Mutating a nanobody against a bacterial dioxygenase

The target is a bacterial intradiol ring-cleavage dioxygenases domain-containing protein, or possibly one domain of it.

Target sequence: MGPFYKPGAPYRHSVGTGYLLFGTVKSAEDCSPIPAATVELWMTGPEGRYGDEWWATLFSAKNGTYYFTSHAPTEFGSRRPHIHIRVTAEGFKPMVTQHYPVKDAGEGQFDLILIPLAVLD

Starting nanobody, numbered sequentially along the chain: QVQLQESGGGLVQPGGSLRLSCAASGSTSNLIAMGWYRQDPGKGRELVALIFEDGGLHYAGSVKGRFTISRDNAKNTVYLEMSSLKPEDTAVYYCNAKRFSGYSGTKRFWGQGTQVTVSS

Predicted structure:
Amino acid sequence: MGPFYKPGAPYRHSVGTGYLLFGTVKSAEDCSPIPAATVELWMTGPEGRYGDEWWATLFSAKNGTYYFTSHAPTEFGSRRPHIHIRVTAEGFKPMVTQHYPVKDAGEGQFDLILIPLAVLD
Amino acid sequence: QVQLQESGGGLVQPGGSLRLSCAASGSTSNLIAMGWYRQDPGKGRELVALIFEDGGLHYAGSVKGRFTISRDNAKNTVYLEMSSLKPEDTAVYYCNAKRFSGYSGTKRFWGQGTQVTVSS
Repeated sequence: MGPFYKPGAPYRHSVGTGYLLFGTVKSAEDCSPIPAATVELWMTGPEGRYGDEWWATLFSAKNGTYYFTSHAPTEFGSRRPHIHIRVTAEGFKPMVTQHYPVKDAGEGQFDLILIPLAVLD
Repeated sequence: QVQLQESGGGLVQPGGSLRLSCAASGSTSNLIAMGWYRQDPGKGRELVALIFEDGGLHYAGSVKGRFTISRDNAKNTVYLEMSSLKPEDTAVYYCNAKRFSGYSGTKRFWGQGTQVTVSS
């Protein structure tokens, strides 16, 4: 896994307040929603360090939707904030991606598109 | 379609309280979240508070501890209890709903807005 990925993160929708990430987990084949997908998210804390406090596991809902909240993105001299995301679901290739919040936005919509294993043949 | 009707805005002195209400009607069965945004003239809308379908809550840092969002599922109505109001809370408050719409993904719906003015 990537150098900061940690399996078994706590099940929760929030690691902070200030930013909302939401969207739908969808199949790349037909854009149909994928329920019960495992979505793992990790990011640096306000001081720029990774740690268990900034890590979460959640599941997409029956209609494929998910939401996650964190501390607000900051432009104070730092690297641009980003949220790492790993998504898994039965019948789909695992995906790892990054979400970059728009500067000064309090929220972002970010759909998670998975490739079915059958399509990879 | 989701229709949103806000009420409860008005003029209040600093330190006072207001309760905003937002009633949802129409196609409300796939709502992901409902809540409140606010907007100063010349600025974009800023998130204030959301309540999610599973009961999860989210507040902007500037209102946490002073505002409380709640929902009455029987009435499809969301409330924002605002206390310890400050002049900085003066804004038009918009009800917002996020709904799952199949292949279109998530759609956002807005009310007409209600003015909150905090002034002596």

All structures and outcomes here are predictions from a structural model, unverified by experiment.

Problem. In the binder, D54 hydrogen-bonds to target Y67, H58 rests on target T69, T106 grazes the strands around target F22, and R108 forms a salt bridge with target E107. What do D54W, H58L, T106H and R108Y do together?

Solution. The mutant is less likely to bind, by the model, and the parent sequence stays. No reliable pose emerges. Removing polar partners while adding bulky rings may be responsible, but no mutation can be singled out.

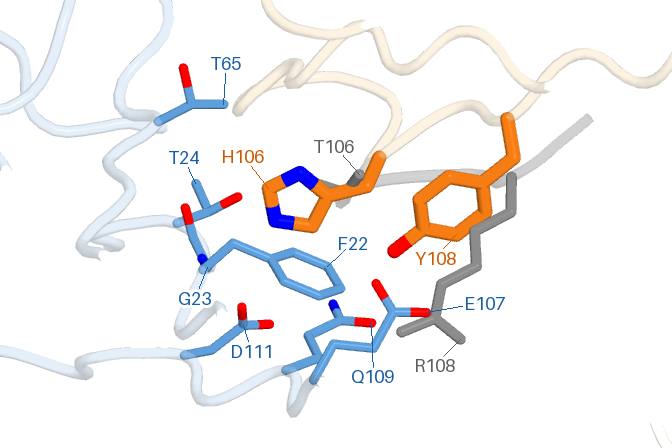
T106H and R108Y near target F22, T24 and E107, with old side chains gray, new ones orange and target residues blue. In every panel, a dashed line is a polar contact in that particular model; the description keeps to bonds found in a majority of the models.

Problem. H58 in CDR2 lies against target T69, and Y103 in CDR3 against target C31. How does a mutant with H58F and Y103G fare?

Solution. The pair is predicted to be helpful and enters the parent sequence. F58 keeps T69 and reaches target G18 and Y19, while G103 only brushes target K26 and C31. A less polar ring may suit this patch, though the glycine could also contribute.

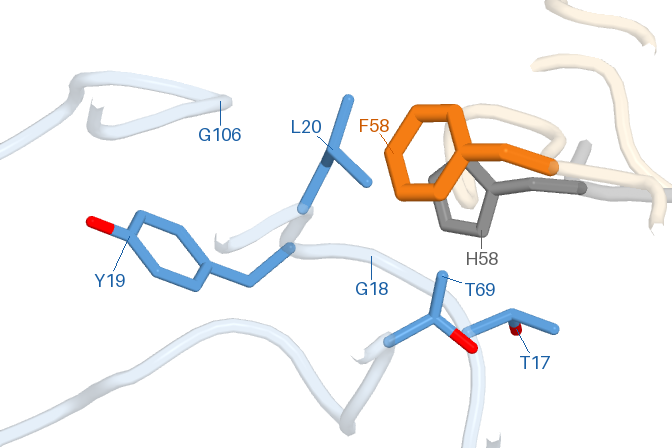
H58F beside target G18, Y19 and T69.

Problem. T106 in CDR3 makes only glancing contact with target T24, T65 and Q109. What happens with T106I alone?

Solution. This mutation is computed to be favorable and is kept. I106 packs against target F22, G23 and T24, although binder F100 lets go of target P33. Glycine has no side chain, so G23 probably leaves a hollow beside the F22 ring that isoleucine fills better than the smaller, polar threonine.

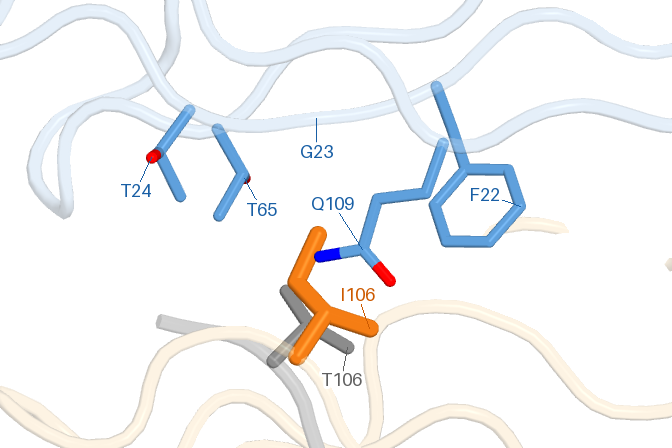
T106I beside target F22, G23 and T24.

Problem. G56 in CDR2 skims target Y67, and I106 covers target F22, G23 and T24. What follows from G56D with I106D?

Solution. The model makes this mutant far less likely to bind, with no dependable pose, and it is dropped. Burying a carboxylate against F22 would be costly because it must shed water. Losing the flexibility of G56 may add to the damage.

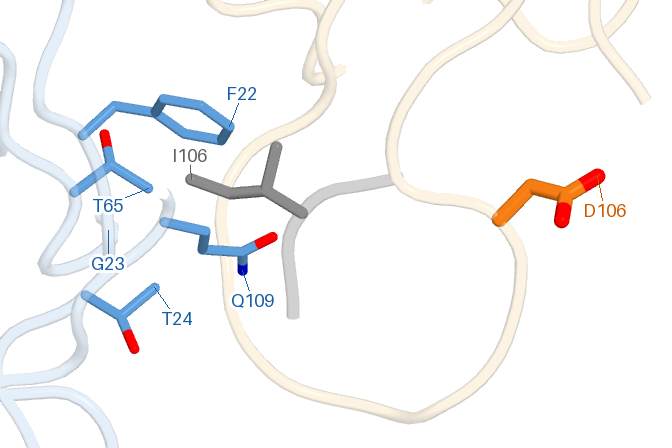
I106D, overlaid on the parent's pose, near target F22, G23 and T24.

Problem. I32 grazes target N63 and T65, F52 lies on target L20 and Y67, F58 meets target T17 and T69, and R108 touches target F22 while pairing with E107. What about I32L, F52N, F58L and R108Y?

Solution. The combination is predicted to be very harmful, so the parent sequence stands. The model cannot place the mutant with confidence. F52N is a plausible culprit, since a small amide would cover L20 and Y67 poorly, but it is not tested alone.

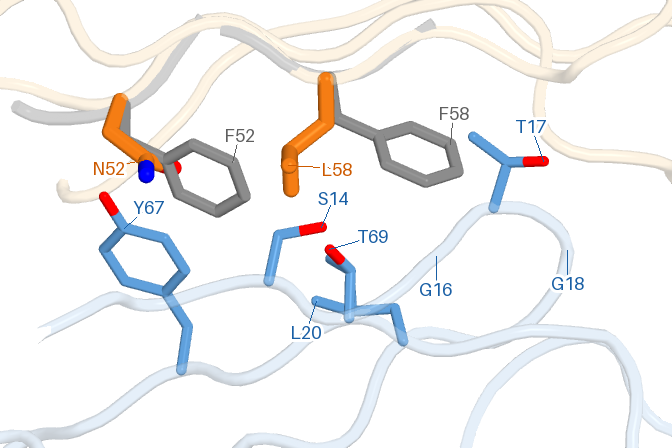
F58L and F52N, overlaid on the parent's pose, near target L20, Y67 and T69.

Problem. Y59 in CDR2 lightly touches target T17, and I106 sits on target F22, G23 and T24. How do Y59R and I106L compare?

Solution. They are computed to be unfavorable and are discarded. R59 still only brushes T17, L106 keeps the isoleucine's partners and adds target T65, and binder F100 regains target P33. These contacts do not explain the loss.

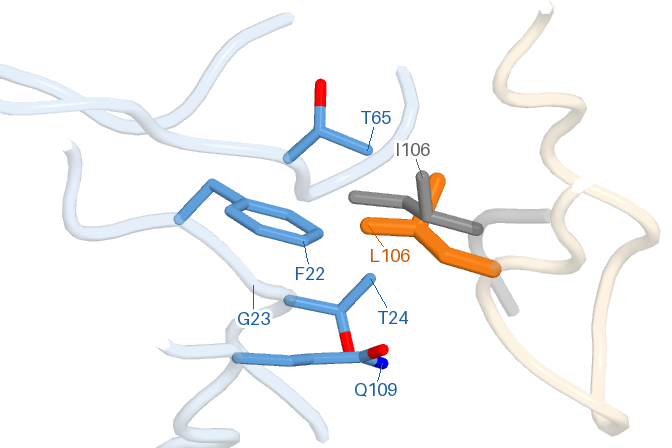
I106L beside target F22, G23, T24 and T65.

Problem. G56 and Y59 skim target Y67 and T17, respectively. In CDR3, K98 lies on target L20 and F22 and forms a salt bridge with E107, while F100 covers target T24, N63 and T65. What comes of G56A, Y59A, K98R and F100W?

Solution. By the model, binding becomes far less likely, and none is kept. There is no trustworthy pose to inspect. Arginine and tryptophan preserve charge and aromatic character but may be too large here, and either alanine could disturb CDR2.

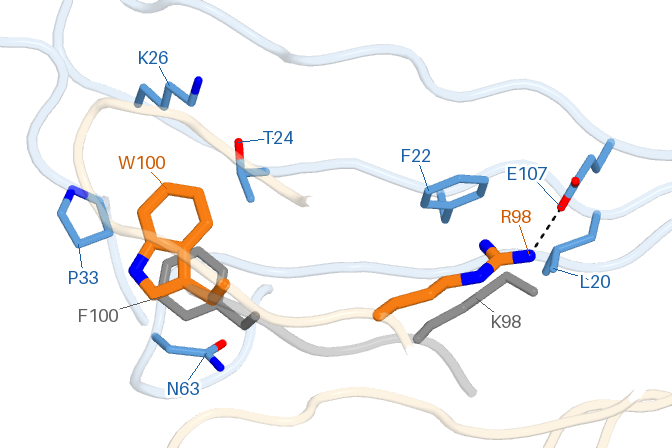
F100W and K98R near target F22, T24, P33 and E107.

Problem. S104 in CDR3 has no lasting contact with the target. What does S104V do?

Solution. It is predicted to be harmless but no improvement, so serine stays. Binder F100 picks up target P33, yet V104 itself remains out of contact, which probably leaves its hydrophobic surface nothing to bury against.

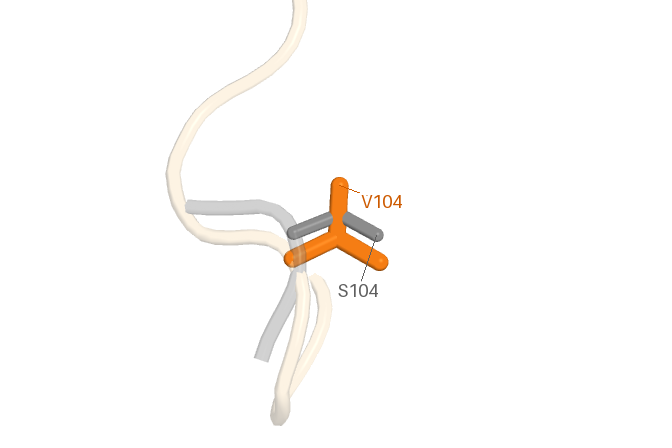
S104V, with no target residue close enough to draw.

Problem. L31 in CDR1 makes no steady target contact, whereas R108 lies on target F22 and forms a salt bridge with E107. What is the effect of L31I with R108I?

Solution. This mutant is more likely to bind, by the model, and becomes the parent sequence. I108 keeps F22 without the salt bridge, I31 stays off the target, and binder F100 recovers target P33. Binder K98 and Y37 already engage E107, so the arginine may be redundant. An indirect benefit from I31 is also possible.

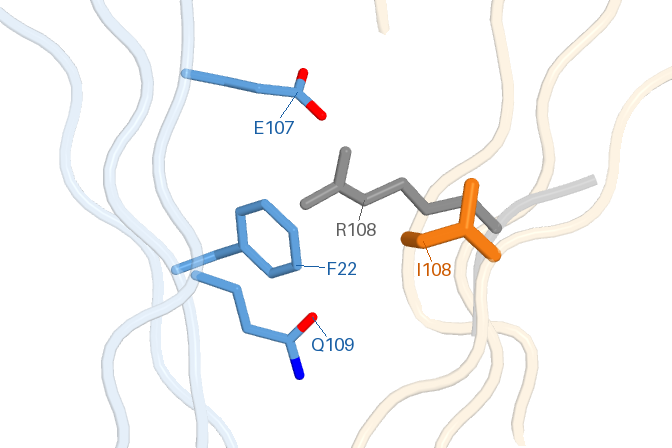
R108I near target F22, E107 and Q109.

Problem. N30 in CDR1 grazes target N63. I106 now covers target F22, G23, T24 and T65, with a backbone hydrogen bond to Q109. How do N30H and I106L fare?

Solution. The pair is predicted to be harmful and is set aside. H30 drifts from N63, and L106 packs only against F22 and Q109. Both mutants with L106 fall behind, suggesting that isoleucine's branching fits better, although each carries another mutation.

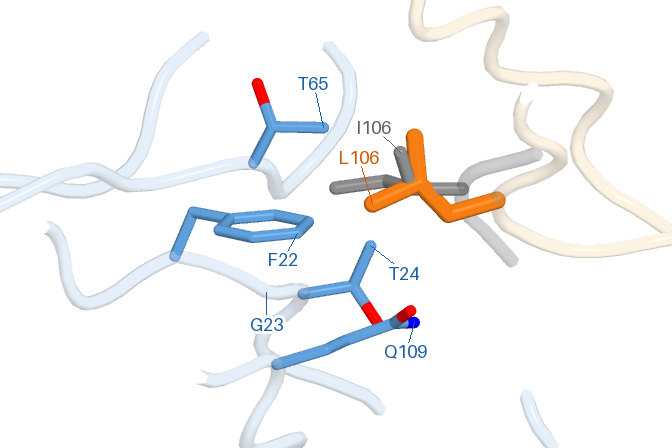
I106L near target F22, T24 and Q109.

Problem. I32 in CDR1 rests against target T65. What if I32V shortens it by one carbon?

Solution. The change is computed to be neutral and is not adopted. V32 only brushes target N63 and T65, so the isoleucine's packing probably contributes little.

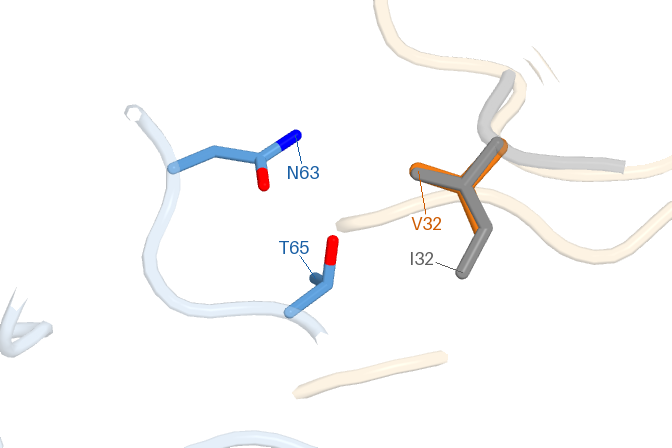
I32V near target N63 and T65.

Problem. I32 touches target T65, F58 touches target T17 and T69, and G102 and G103 in CDR3 have no steady partners. What do I32M, F58L, G102L and G103Y bring?

Solution. Together they are computed to be favorable, and all join the parent sequence. M32 reaches target F22 as well as T65, L58 packs on target L20 and T69, and L102 finds target P33, while Y103 stays free. Binder N30 gains a hydrogen bond to target N63, and binder L47 leaves L20. Wider hydrophobic coverage is a likely reason, though the credit cannot be divided. Evidently L58 need not have caused the earlier losses.

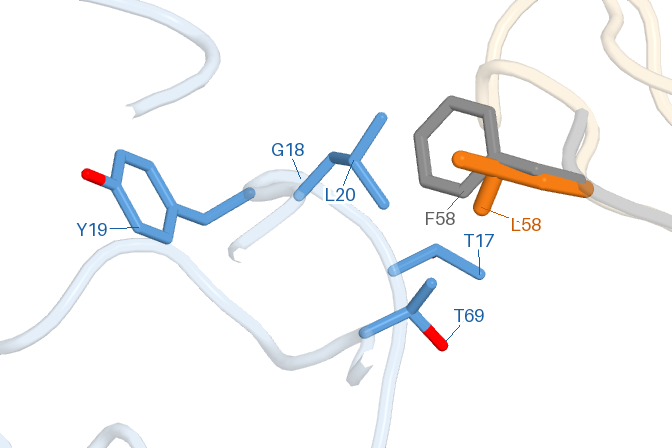
F58L beside target L20 and T69.

Problem. L50 in CDR2 just reaches target L20, and L102 leans on target P33. What results from L50F and L102V?

Solution. The model rates this mutant less likely to bind, leaving the parent sequence unchanged. Neither new side chain holds a target contact. Binder N30 loses target N63 and binder L58 loses L20, although binder L47 and I108 gain packing. Valine may be too short for P33, and the new ring may unsettle its neighbors.

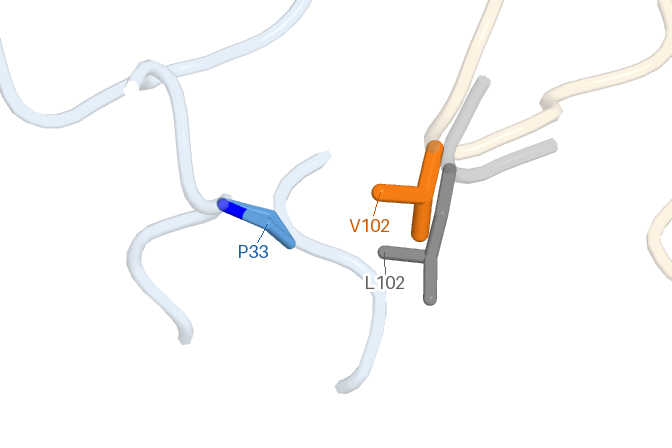
L102V near target P33.

Problem. D54 hydrogen-bonds to target Y67, L58 meets target L20 and T69, F100 spans target T24, P33, N63 and T65, and I106 covers the patch around target G23. What do D54E, L58E, F100L and I106Y do?

Solution. They are computed to be strongly unfavorable and are dropped. The pose shifts, E54 loses Y67, and L100 keeps only faint contacts. E58 hydrogen-bonds to T69 and Y106 bonds through its backbone to target Q109, but binder N30, M32 and L102 lose contacts. The new bonds apparently cannot repay this disruption, to which the bulky tyrosine may contribute.

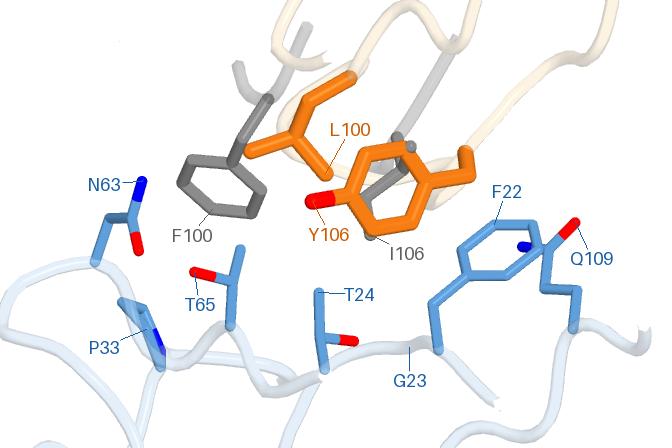
I106Y and F100L near target F22, T24, P33 and T65.

Problem. N30 hydrogen-bonds to target N63, M32 lies on target F22 and T65, L58 on target L20 and T69, and I108 grazes target F22 and E107. How about N30D, M32V, L58F and I108R?

Solution. This set is predicted to be harmful and is not kept. R108 restores the salt bridge and F58 returns to target G18 and Y19, but D30 loses N63 and V32 loses F22. Since I32V was neutral, any cost at position 32 probably reflects giving up methionine's extra reach.

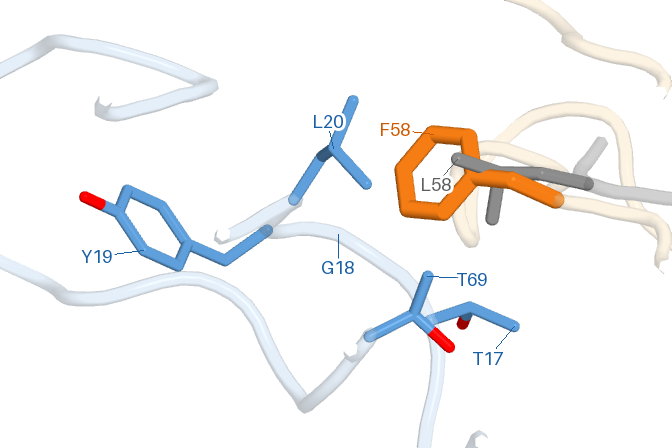
L58F near target G18, Y19, L20 and T69.

Problem. L50 skims target L20, and F100 spans target T24, P33, N63 and T65. What happens with L50M and F100P?

Solution. The mutant is about as likely to bind, by the model, so the parent sequence remains. M50 has no steady contact, and P100 keeps N63 and T65. Binder L102 loses P33 and binder I106 loses T24, but I106 gains a backbone hydrogen bond to target Q109 and binder I108 packs on target F22. These gains, or a stiffer loop, may offset the missing aromatic ring.

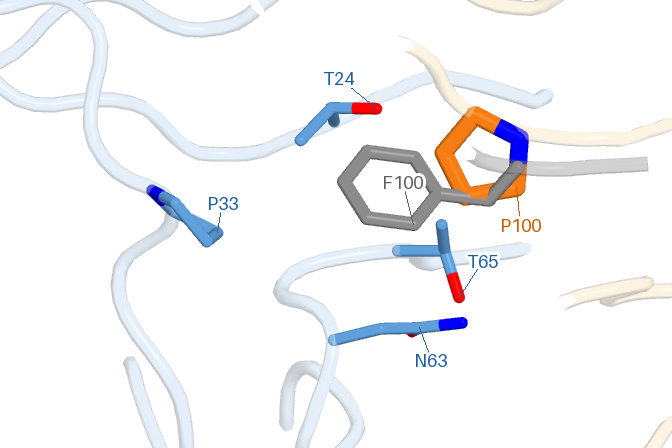
F100P near target T24, P33, N63 and T65.

Problem. F52 lies across target L20 and Y67, and I106 across target F22, G23, T24 and T65. What do F52L and I106V do?

Solution. The prediction is that they are very harmful, and both are discarded. L52 retains only Y67, and V106 packs only on F22, with a backbone hydrogen bond to target Q109. Binder N30, D54 and L58 also lose contacts, despite gains at binder G61, K98 and I108. Shrinking both side chains probably leaves the hydrophobic patches underfilled.

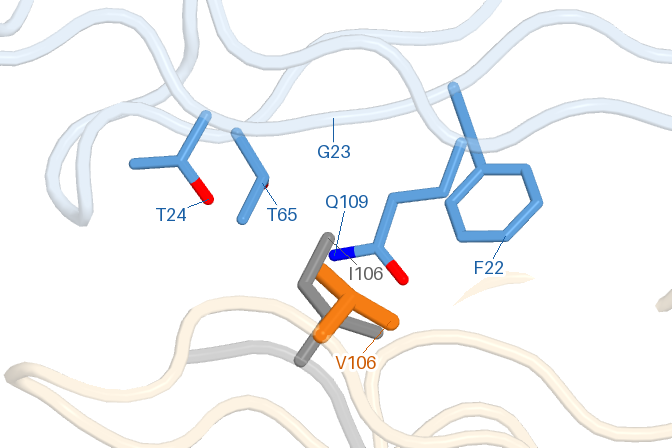
I106V near target F22, G23, T24 and T65.

The best design carries L31I, I32M, H58L, G102L, T106I and R108I, with Y103 back in place. It has a confidently modelled interface and is far more likely to bind than the start, by the model.

Final sequence: QVQLQESGGGLVQPGGSLRLSCAASGSTSNIMAMGWYRQDPGKGRELVALIFEDGGLLYAGSVKGRFTISRDNAKNTVYLEMSSLKPEDTAVYYCNAKRFSLYSGIKIFWGQGTQVTVSS

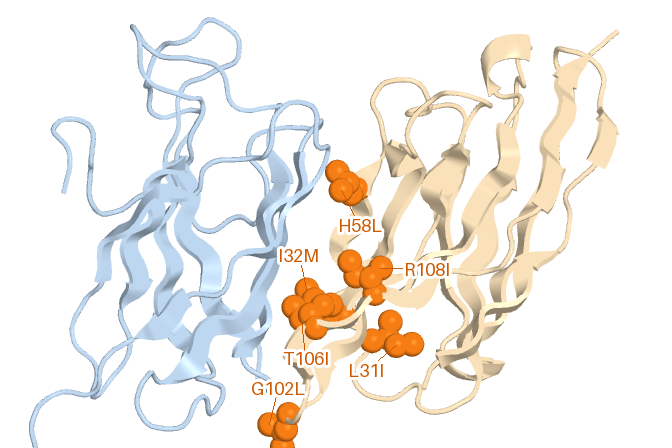
The final complex, with the target pale blue, the binder pale orange and side chains that differ from the start as orange spheres.

The predictions favor a binder that covers the target's strands with well-fitted hydrophobic side chains. The clearest case is isoleucine at 106, over target F22, G23 and T24, the only gain shown by a lone mutation. Binder F52 covers target L20 and Y67, and mutants replacing it fare far worse. Supporting contacts come from methionine at 32 on target F22 and T65, leucine at 58 on target L20 and T69, and leucine at 102 on target P33. Position 100 appears to accept phenylalanine or proline against target N63 and T65.

The favored design also keeps polar partners: binder Y37 and K98 for target E107, binder D54 for target Y67, and binder N30 for target N63. The salt bridge from 108 seems dispensable. Though mostly from combined mutations, the predictions argue against charge or a different size at 106, a smaller side chain at 52, and trading established packing for new hydrogen bonds.